# Designing a minibinder for interleukin-1 family member 10

The target is interleukin-1 family member 10 from Lagomorpha.

Target sequence: MCSLPMARYYIIKDADQKVLYIRDGQLLVGDPDVDKCSAEKICILPNRDLDRTKVPILLGTQGGSRCLACVETEAGPSLQLEDVNIEDLYKGGEEATRFTFFQSSLGSAFRLEAAAWPGWFVSGPAEPEQPVQLTKESEPTARTEFYFEQSR

Starting binder: GSEEEDEEILRIAKKIIKEMKEHKSPDADAAQDLYDMAKKAGKEERKELIEDLQFWALAFLLRYLQ

Here is the predicted structure of the unmutated complex.
Amino acid sequence: MCSLPMARYYIIKDADQKVLYIRDGQLLVGDPDVDKCSAEKICILPNRDLDRTKVPILLGTQGGSRCLACVETEAGPSLQLEDVNIEDLYKGGEEATRFTFFQSSLGSAFRLEAAAWPGWFVSGPAEPEQPVQLTKESEPTARTEFYFEQSR
Amino acid sequence: GSEEEDEEILRIAKKIIKEMKEHKSPDADAAQDLYDMAKKAGKEERKELIEDLQFWALAFLLRYLQ
Repeated sequence: MCSLPMARYYIIKDADQKVLYIRDGQLLVGDPDVDKCSAEKICILPNRDLDRTKVPILLGTQGGSRCLACVETEAGPSLQLEDVNIEDLYKGGEEATRFTFFQSSLGSAFRLEAAAWPGWFVSGPAEPEQPVQLTKESEPTARTEFYFEQSR
Repeated sequence: GSEEEDEEILRIAKKIIKEMKEHKSPDADAAQDLYDMAKKAGKEERKELIEDLQFWALAFLLRYLQ
């Protein structure tokens, strides 16, 4: 559990009511009724070093010991969970831009844009049991809309 | 002074938190917790709590104005 009192926890769902969850070190999207998964309580803290009007946030596992990160690959930017404490990123002891997402509203949903890769958004996989990924805003089939439900 | 600025920020934040609750914002409880902590905090801790409170209040206002 992240020890900072200002850390907030959310269950994150997609438009189909599937939840974000952790399996085998990966952040996946699944149906809790079918896929035998339970929602991860995503730990969220702001990145205070970036323009706050863009709502820059860090996303970690419930214990805060791993964070969602953008990485460069031969196929373009991608996502992975990295072993880094969200508290260290929040306190500014490590470069945090690769771990930062801009939370923007779209109706009652939110989109998460990678701060390190403008125009690329967190998206749910097209295929079951695949991890979340980054897609360009122009991709017409991208599943980039998420719903945040506060959990304690 | 700086103490007076903190009190004014907290006064405004209290009004925004009321709006967050009325609109059922998912961040209303977080903002309330930060406000309560900031009111009891020492000078240095309060600065950090107010920055985070302003962050969530702004996030709400951006969503509400859309």

All structures and binding outcomes here are model predictions, not measurements.

## Around the target's Tyr10

Problem: The binder's Asp27 hydrogen-bonds to the target's Tyr10. What happens with alanine in its place?

Solution: The design ranks below the start, and the model cannot place it confidently. A polar side chain may suit this position.

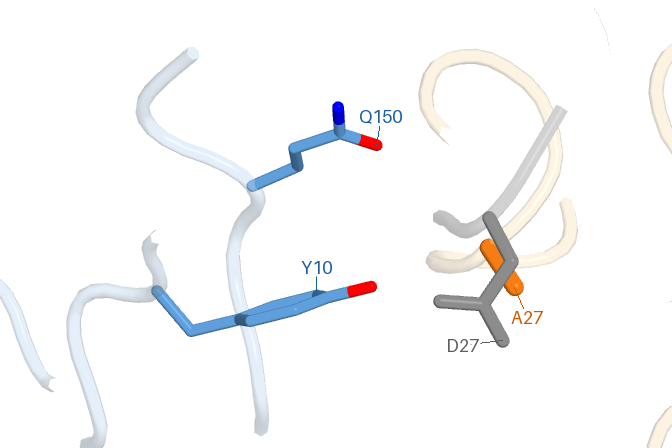
Alanine in place of Asp27 near Tyr10 and Gln150, with the old side chain gray, the new orange and target residues blue. Here and below, any dashes link polar atoms that lie close in one sampled model; the text follows the consensus of the predictions, so the two can differ.

Problem: The binder's loop residue Pro26 only grazes the target's Tyr10, Phe148 and Gln150. How does methionine fare there?

Solution: It scores above the start and becomes the running best. Met26 nestles against the target's Tyr10, Phe110 and Phe148, probably because its long, nonpolar chain reaches rings that proline cannot cover.

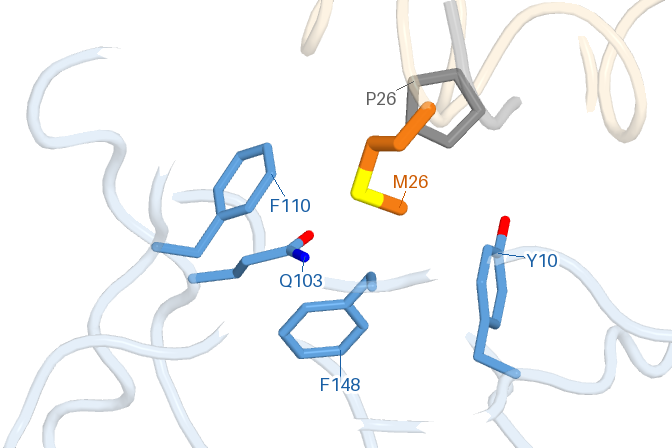
Methionine in place of Pro26, with target Tyr10, Phe110 and Phe148.

## Along the binder's third helix

Problem: Binder Glu48 forms a salt bridge with target Arg48, and binder Leu62 rests on target Thr53. What about asparagine in place of Glu48 and glutamine in place of Leu62?

Solution: The pair ranks lower. Asn48 hydrogen-bonds to Arg48, while Gln62 still touches Thr53 and bonds to its backbone. Losing the charge pair may hurt, but neither mutation is isolated.

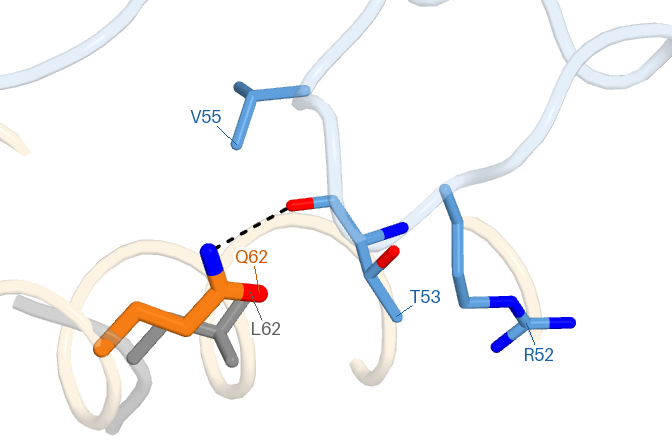
Glutamine in place of Leu62, beside target Thr53.

Problem: Binder Met37 touches target Pro5, while binder Phe55 sits among target Pro46, Arg52, Val55, Pro56 and Ile57. What follows from arginine in place of Met37 and proline in place of Phe55?

Solution: By the model, binding is far less likely, and no reliable pose emerges. Proline could disrupt the helix and vacate a largely hydrophobic pocket, though arginine may share the blame.

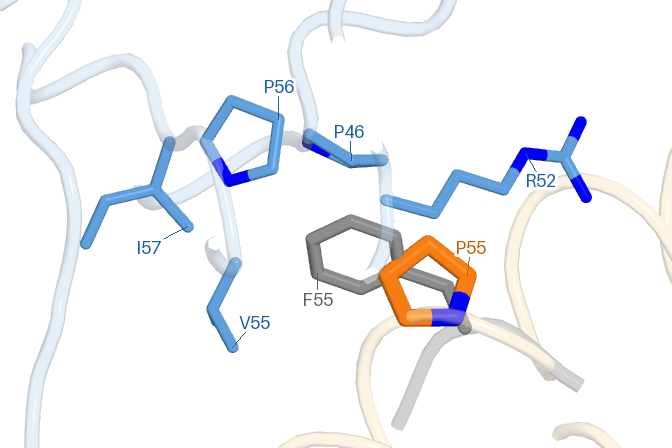
Proline in place of Phe55, among target Pro46, Val55 and Ile57.

Problem: Binder Asp52 touches the target's Met6 and Pro46, pairs with its Arg48 and hydrogen-bonds to its Tyr90. How does asparagine compare?

Solution: It ranks higher and is carried forward. Asn52 loses the salt bridge but keeps Met6 and Tyr90, and binder Glu48 now also bonds to Tyr90. A neutral amide may be easier to bury beside that glutamate.

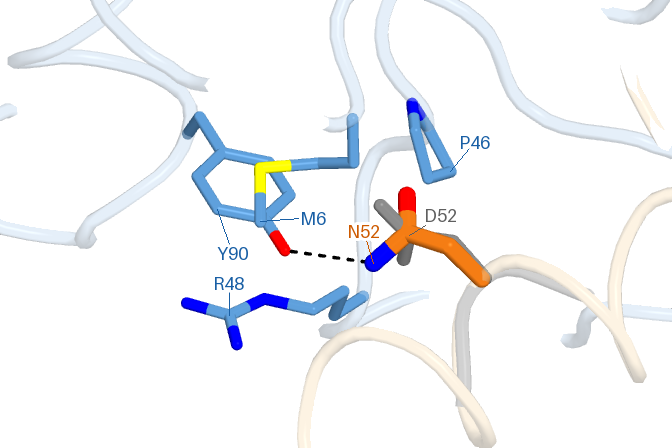
Asparagine in place of Asp52, with target Met6, Arg48 and Tyr90.

Problem: Binder Leu62 leans on target Thr53. What does tyrosine do in its place?

Solution: The design scores about level, so leucine stays. Tyr62 also meets Thr53, and contacts gained and lost nearby may cancel out.

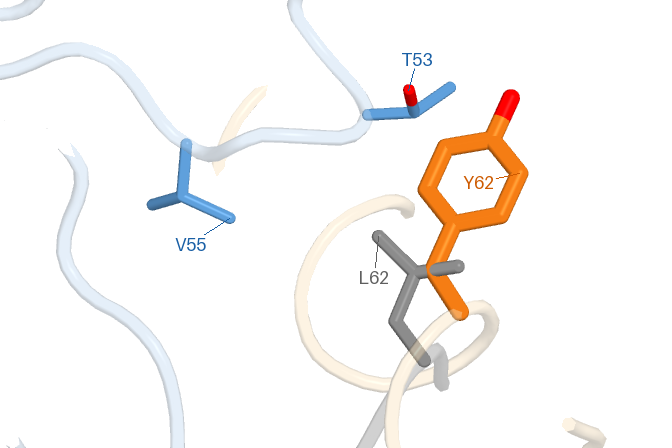
Tyrosine in place of Leu62, near target Thr53 and Val55.

Problem: Binder Glu51 lies against target Arg48 in a salt bridge. What if leucine replaces it?

Solution: The design ranks lower. Leu51 finds no lasting contact, suggesting that the negative charge matters here.

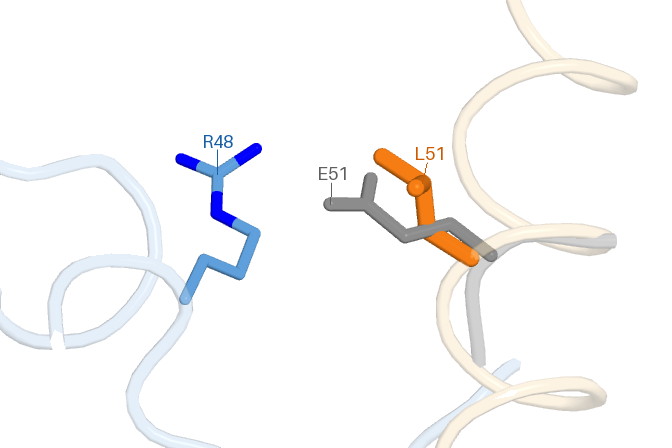
Leucine in place of Glu51, beside target Arg48.

## The target's strands and nearby loops

Problem: Binder Met26 covers the target's aromatic patch, Ala30 touches its Arg8 and Gln150, and Leu34 its Met6. What about glutamate in place of Met26, threonine in place of Ala30 and aspartate in place of Leu34?

Solution: This round scores below the running best. Thr30 bonds to Gln150 and Asp34 pairs with Arg8, but Glu26 hardly reaches the target, and binder Asn52 loses its Tyr90 bond. The new polar contacts probably cannot repay the lost hydrophobic packing.

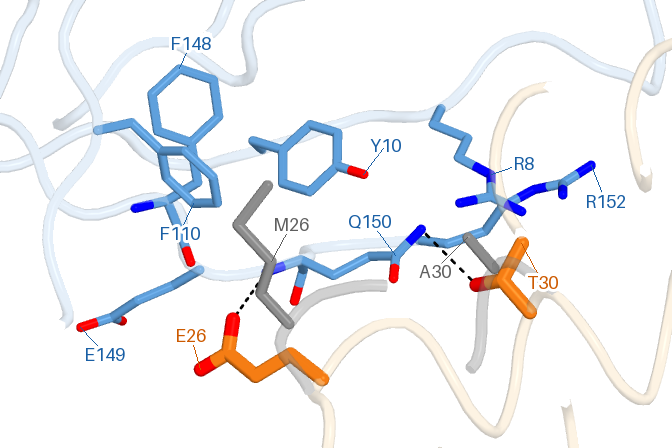
Glutamate in place of Met26 and threonine in place of Ala30, with target Arg8, Phe148 and Gln150.

Problem: Binder Glu51 pairs with target Arg48, and binder Arg63 lies on target Ser105 and Phe110. How does lysine in place of each fare?

Solution: The design ranks far lower, with no dependable pose. Lys51 may repel Arg48, and Lys63 lacks arginine's flat end for packing; either could contribute.

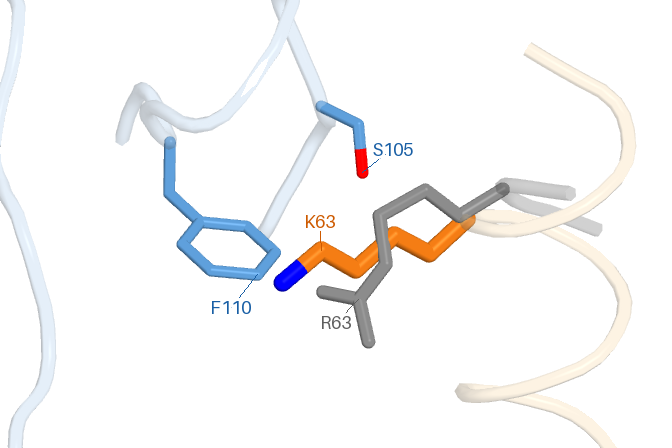
Lysine in place of Arg63, near target Ser105 and Phe110.

Problem: Binder Met26 contacts target Tyr10, Phe110 and Phe148, while binder Ala30 meets target Arg8 and Gln150. What about tryptophan in place of Met26 and serine in place of Ala30?

Solution: By the model, binding is more likely, and both are carried forward. Trp26 adds target Gln103 to its contacts, and Ser30 hydrogen-bonds to Tyr10 as binder Asp27 lets go. Broader packing, the new bond or both may help.

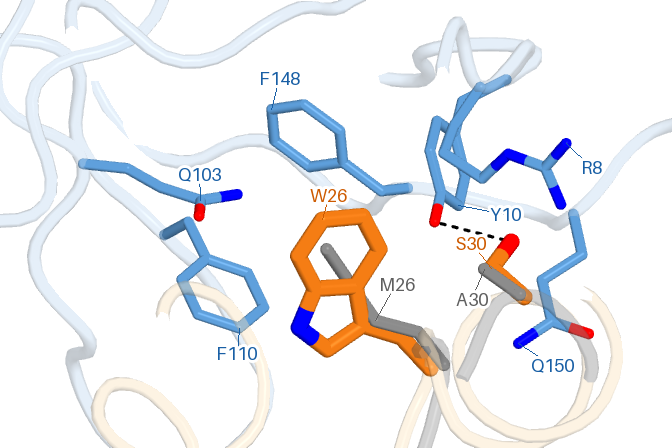
Tryptophan in place of Met26 and serine in place of Ala30, with target Arg8, Tyr10, Gln103 and Phe110.

## The binder's second and third helices

Problem: Binder Ala28 has no persistent target contact. What happens with leucine there?

Solution: It scores far below the running best. Leu28 merely brushes target Gln150, so the contacts do not explain the drop. Extra bulk may disturb the binder's own fold.

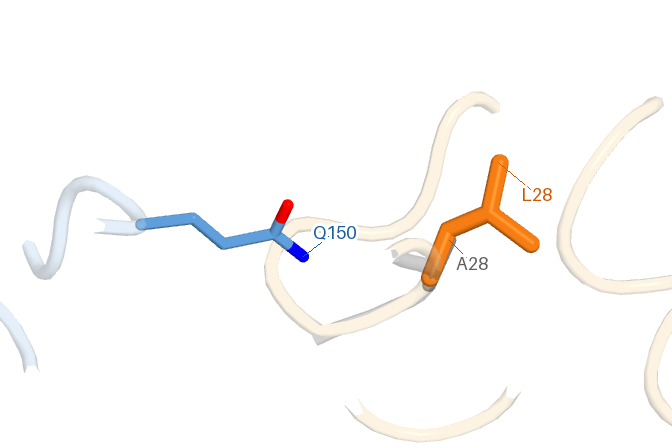
Leucine in place of Ala28, near target Gln150.

Problem: Binder Ala28 makes no steady contact, Asp33 pairs with the target's Arg8 and Arg152, and Glu51 with its Arg48. What about glutamate in place of Ala28, serine in place of Asp33 and tyrosine in place of Glu51?

Solution: The combination ranks lower. Glu28 and Ser33 hold nothing, and Tyr51 only rests against Arg48. Lost salt bridges are a plausible cause, though position 28 may contribute.

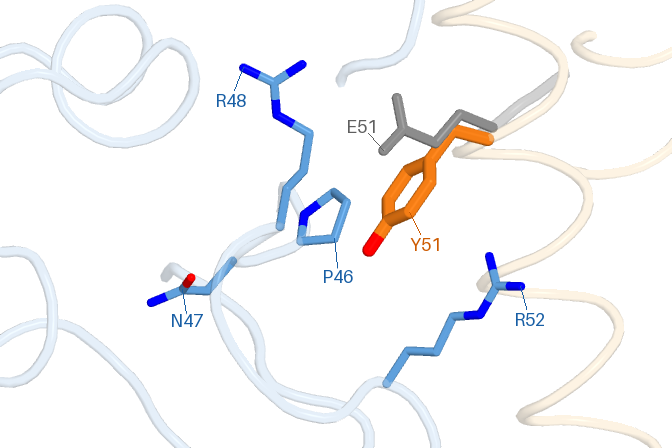
Tyrosine in place of Glu51, beside target Arg48.

Problem: Binder Ala28 stands clear of the target, while Leu62 touches the target's Thr53. What follows from valine in place of Ala28 and alanine in place of Leu62?

Solution: The design ranks far lower. Neither new residue keeps a target contact. Losing Thr53 may hurt, but so may enlarging position 28.

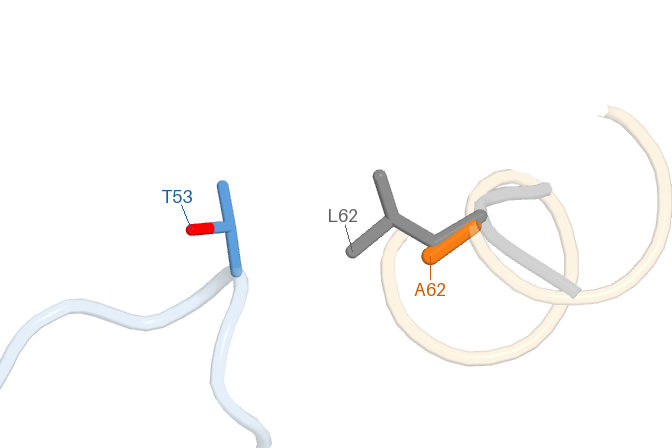
Alanine in place of Leu62, near target Thr53.

Problem: Binder Leu49 sits against target Pro5 and Met6. How does phenylalanine compare?

Solution: It ranks about the same, and leucine stays. Phe49 touches the same residues, so the ring apparently adds little.

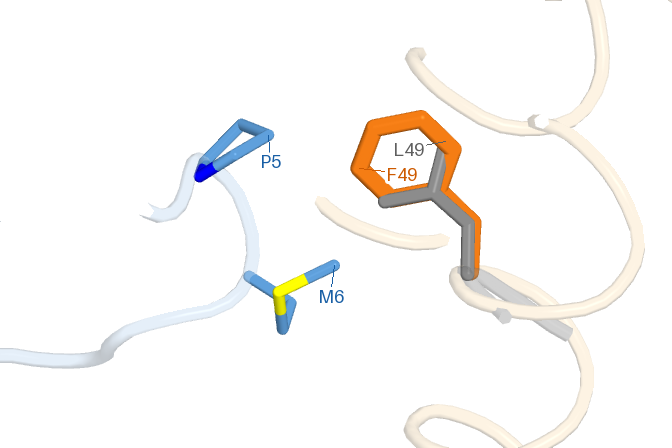
Phenylalanine in place of Leu49, with target Pro5 and Met6.

## Around the target's Phe110

Problem: Binder Arg63 lies across target Ser105 and Phe110. What does alanine do in its place?

Solution: The design scores far below the running best. Ala63 loses Phe110 and scarcely reaches Ser105, suggesting that arginine's long side chain is an important anchor.

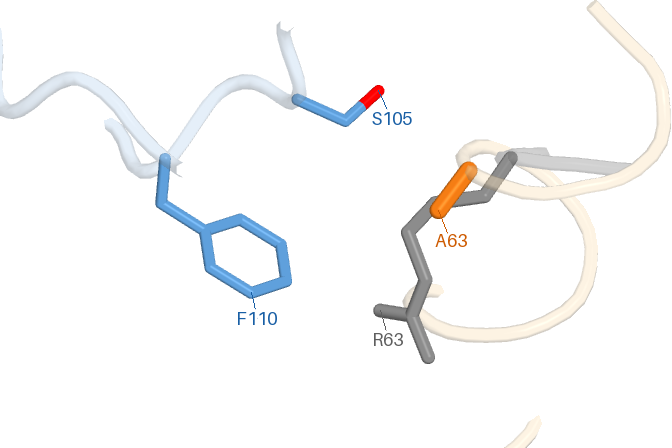
Alanine in place of Arg63, with target Ser105 and Phe110.

Problem: Binder Trp26 covers the target's aromatic patch and Gln103, Asp27 grazes its Tyr10, and Leu62 touches its Thr53. What about methionine in place of Trp26, glutamate in place of Asp27 and tyrosine in place of Leu62?

Solution: The design ranks higher and becomes the running best. Met26 keeps the packing and adds a backbone hydrogen bond to Tyr10, while Glu27 and Tyr62 only skim the target. That bond may help, but no mutation can be credited alone.

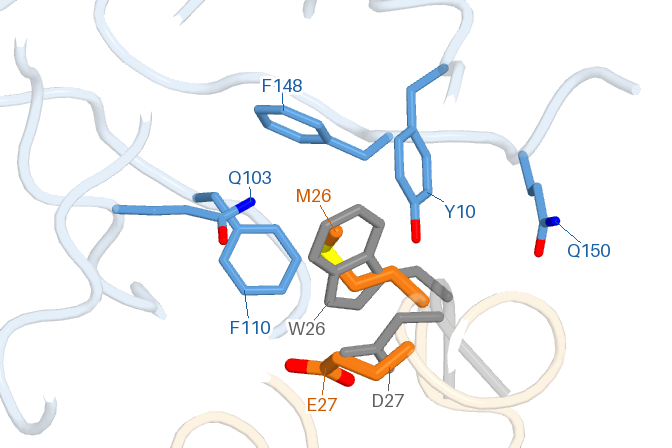
Methionine in place of Trp26 and glutamate in place of Asp27, with target Tyr10, Phe110 and Phe148.

## What the predictions favor

The overall best carries Met26, Glu27, Ser30, Asn52 and Tyr62. It ranks far above the start, with a confidently predicted interface.

Its sequence: GSEEEDEEILRIAKKIIKEMKEHKSMEADSAQDLYDMAKKAGKEERKELIENLQFWALAFLYRYLQ

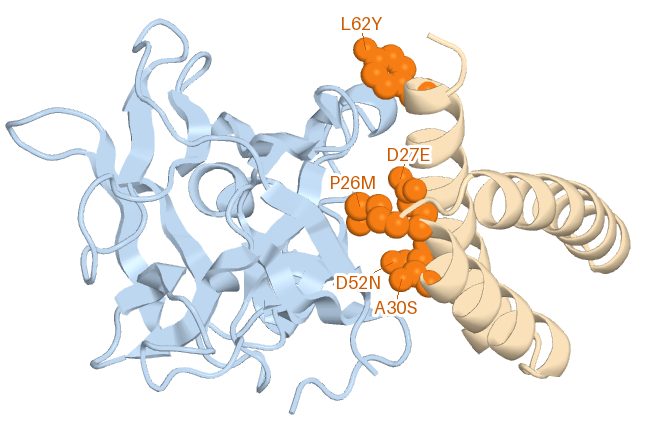
The final complex, with the target pale blue, the binder pale orange and side chains changed from the start as orange spheres.

The predictions favor a large hydrophobic side chain at binder position 26, over the target's Tyr10, Phe110 and Phe148, and arginine at 63, against its Ser105 and Phe110. Binder Phe55 fills the pocket around target Val55 and Ile57, while Leu34 and Met37 cover target Met6 and Pro5, though none of these was mutated alone.

Among the binder's polar positions, the higher-ranking designs have acids at 33, 48 and 51 facing the target's Arg8 and Arg48, asparagine at 52 for its Tyr90, and serine at 30 for its Tyr10. Position 27 takes either acid, 49 leucine or phenylalanine, and 62 leucine or tyrosine.

The model's rankings argue against enlarging binder Ala28, shortening Arg63, putting alanine at 27 or removing the charge at 51. Less certainly, they discourage proline at 55 and trading hydrophobic contacts for charged ones.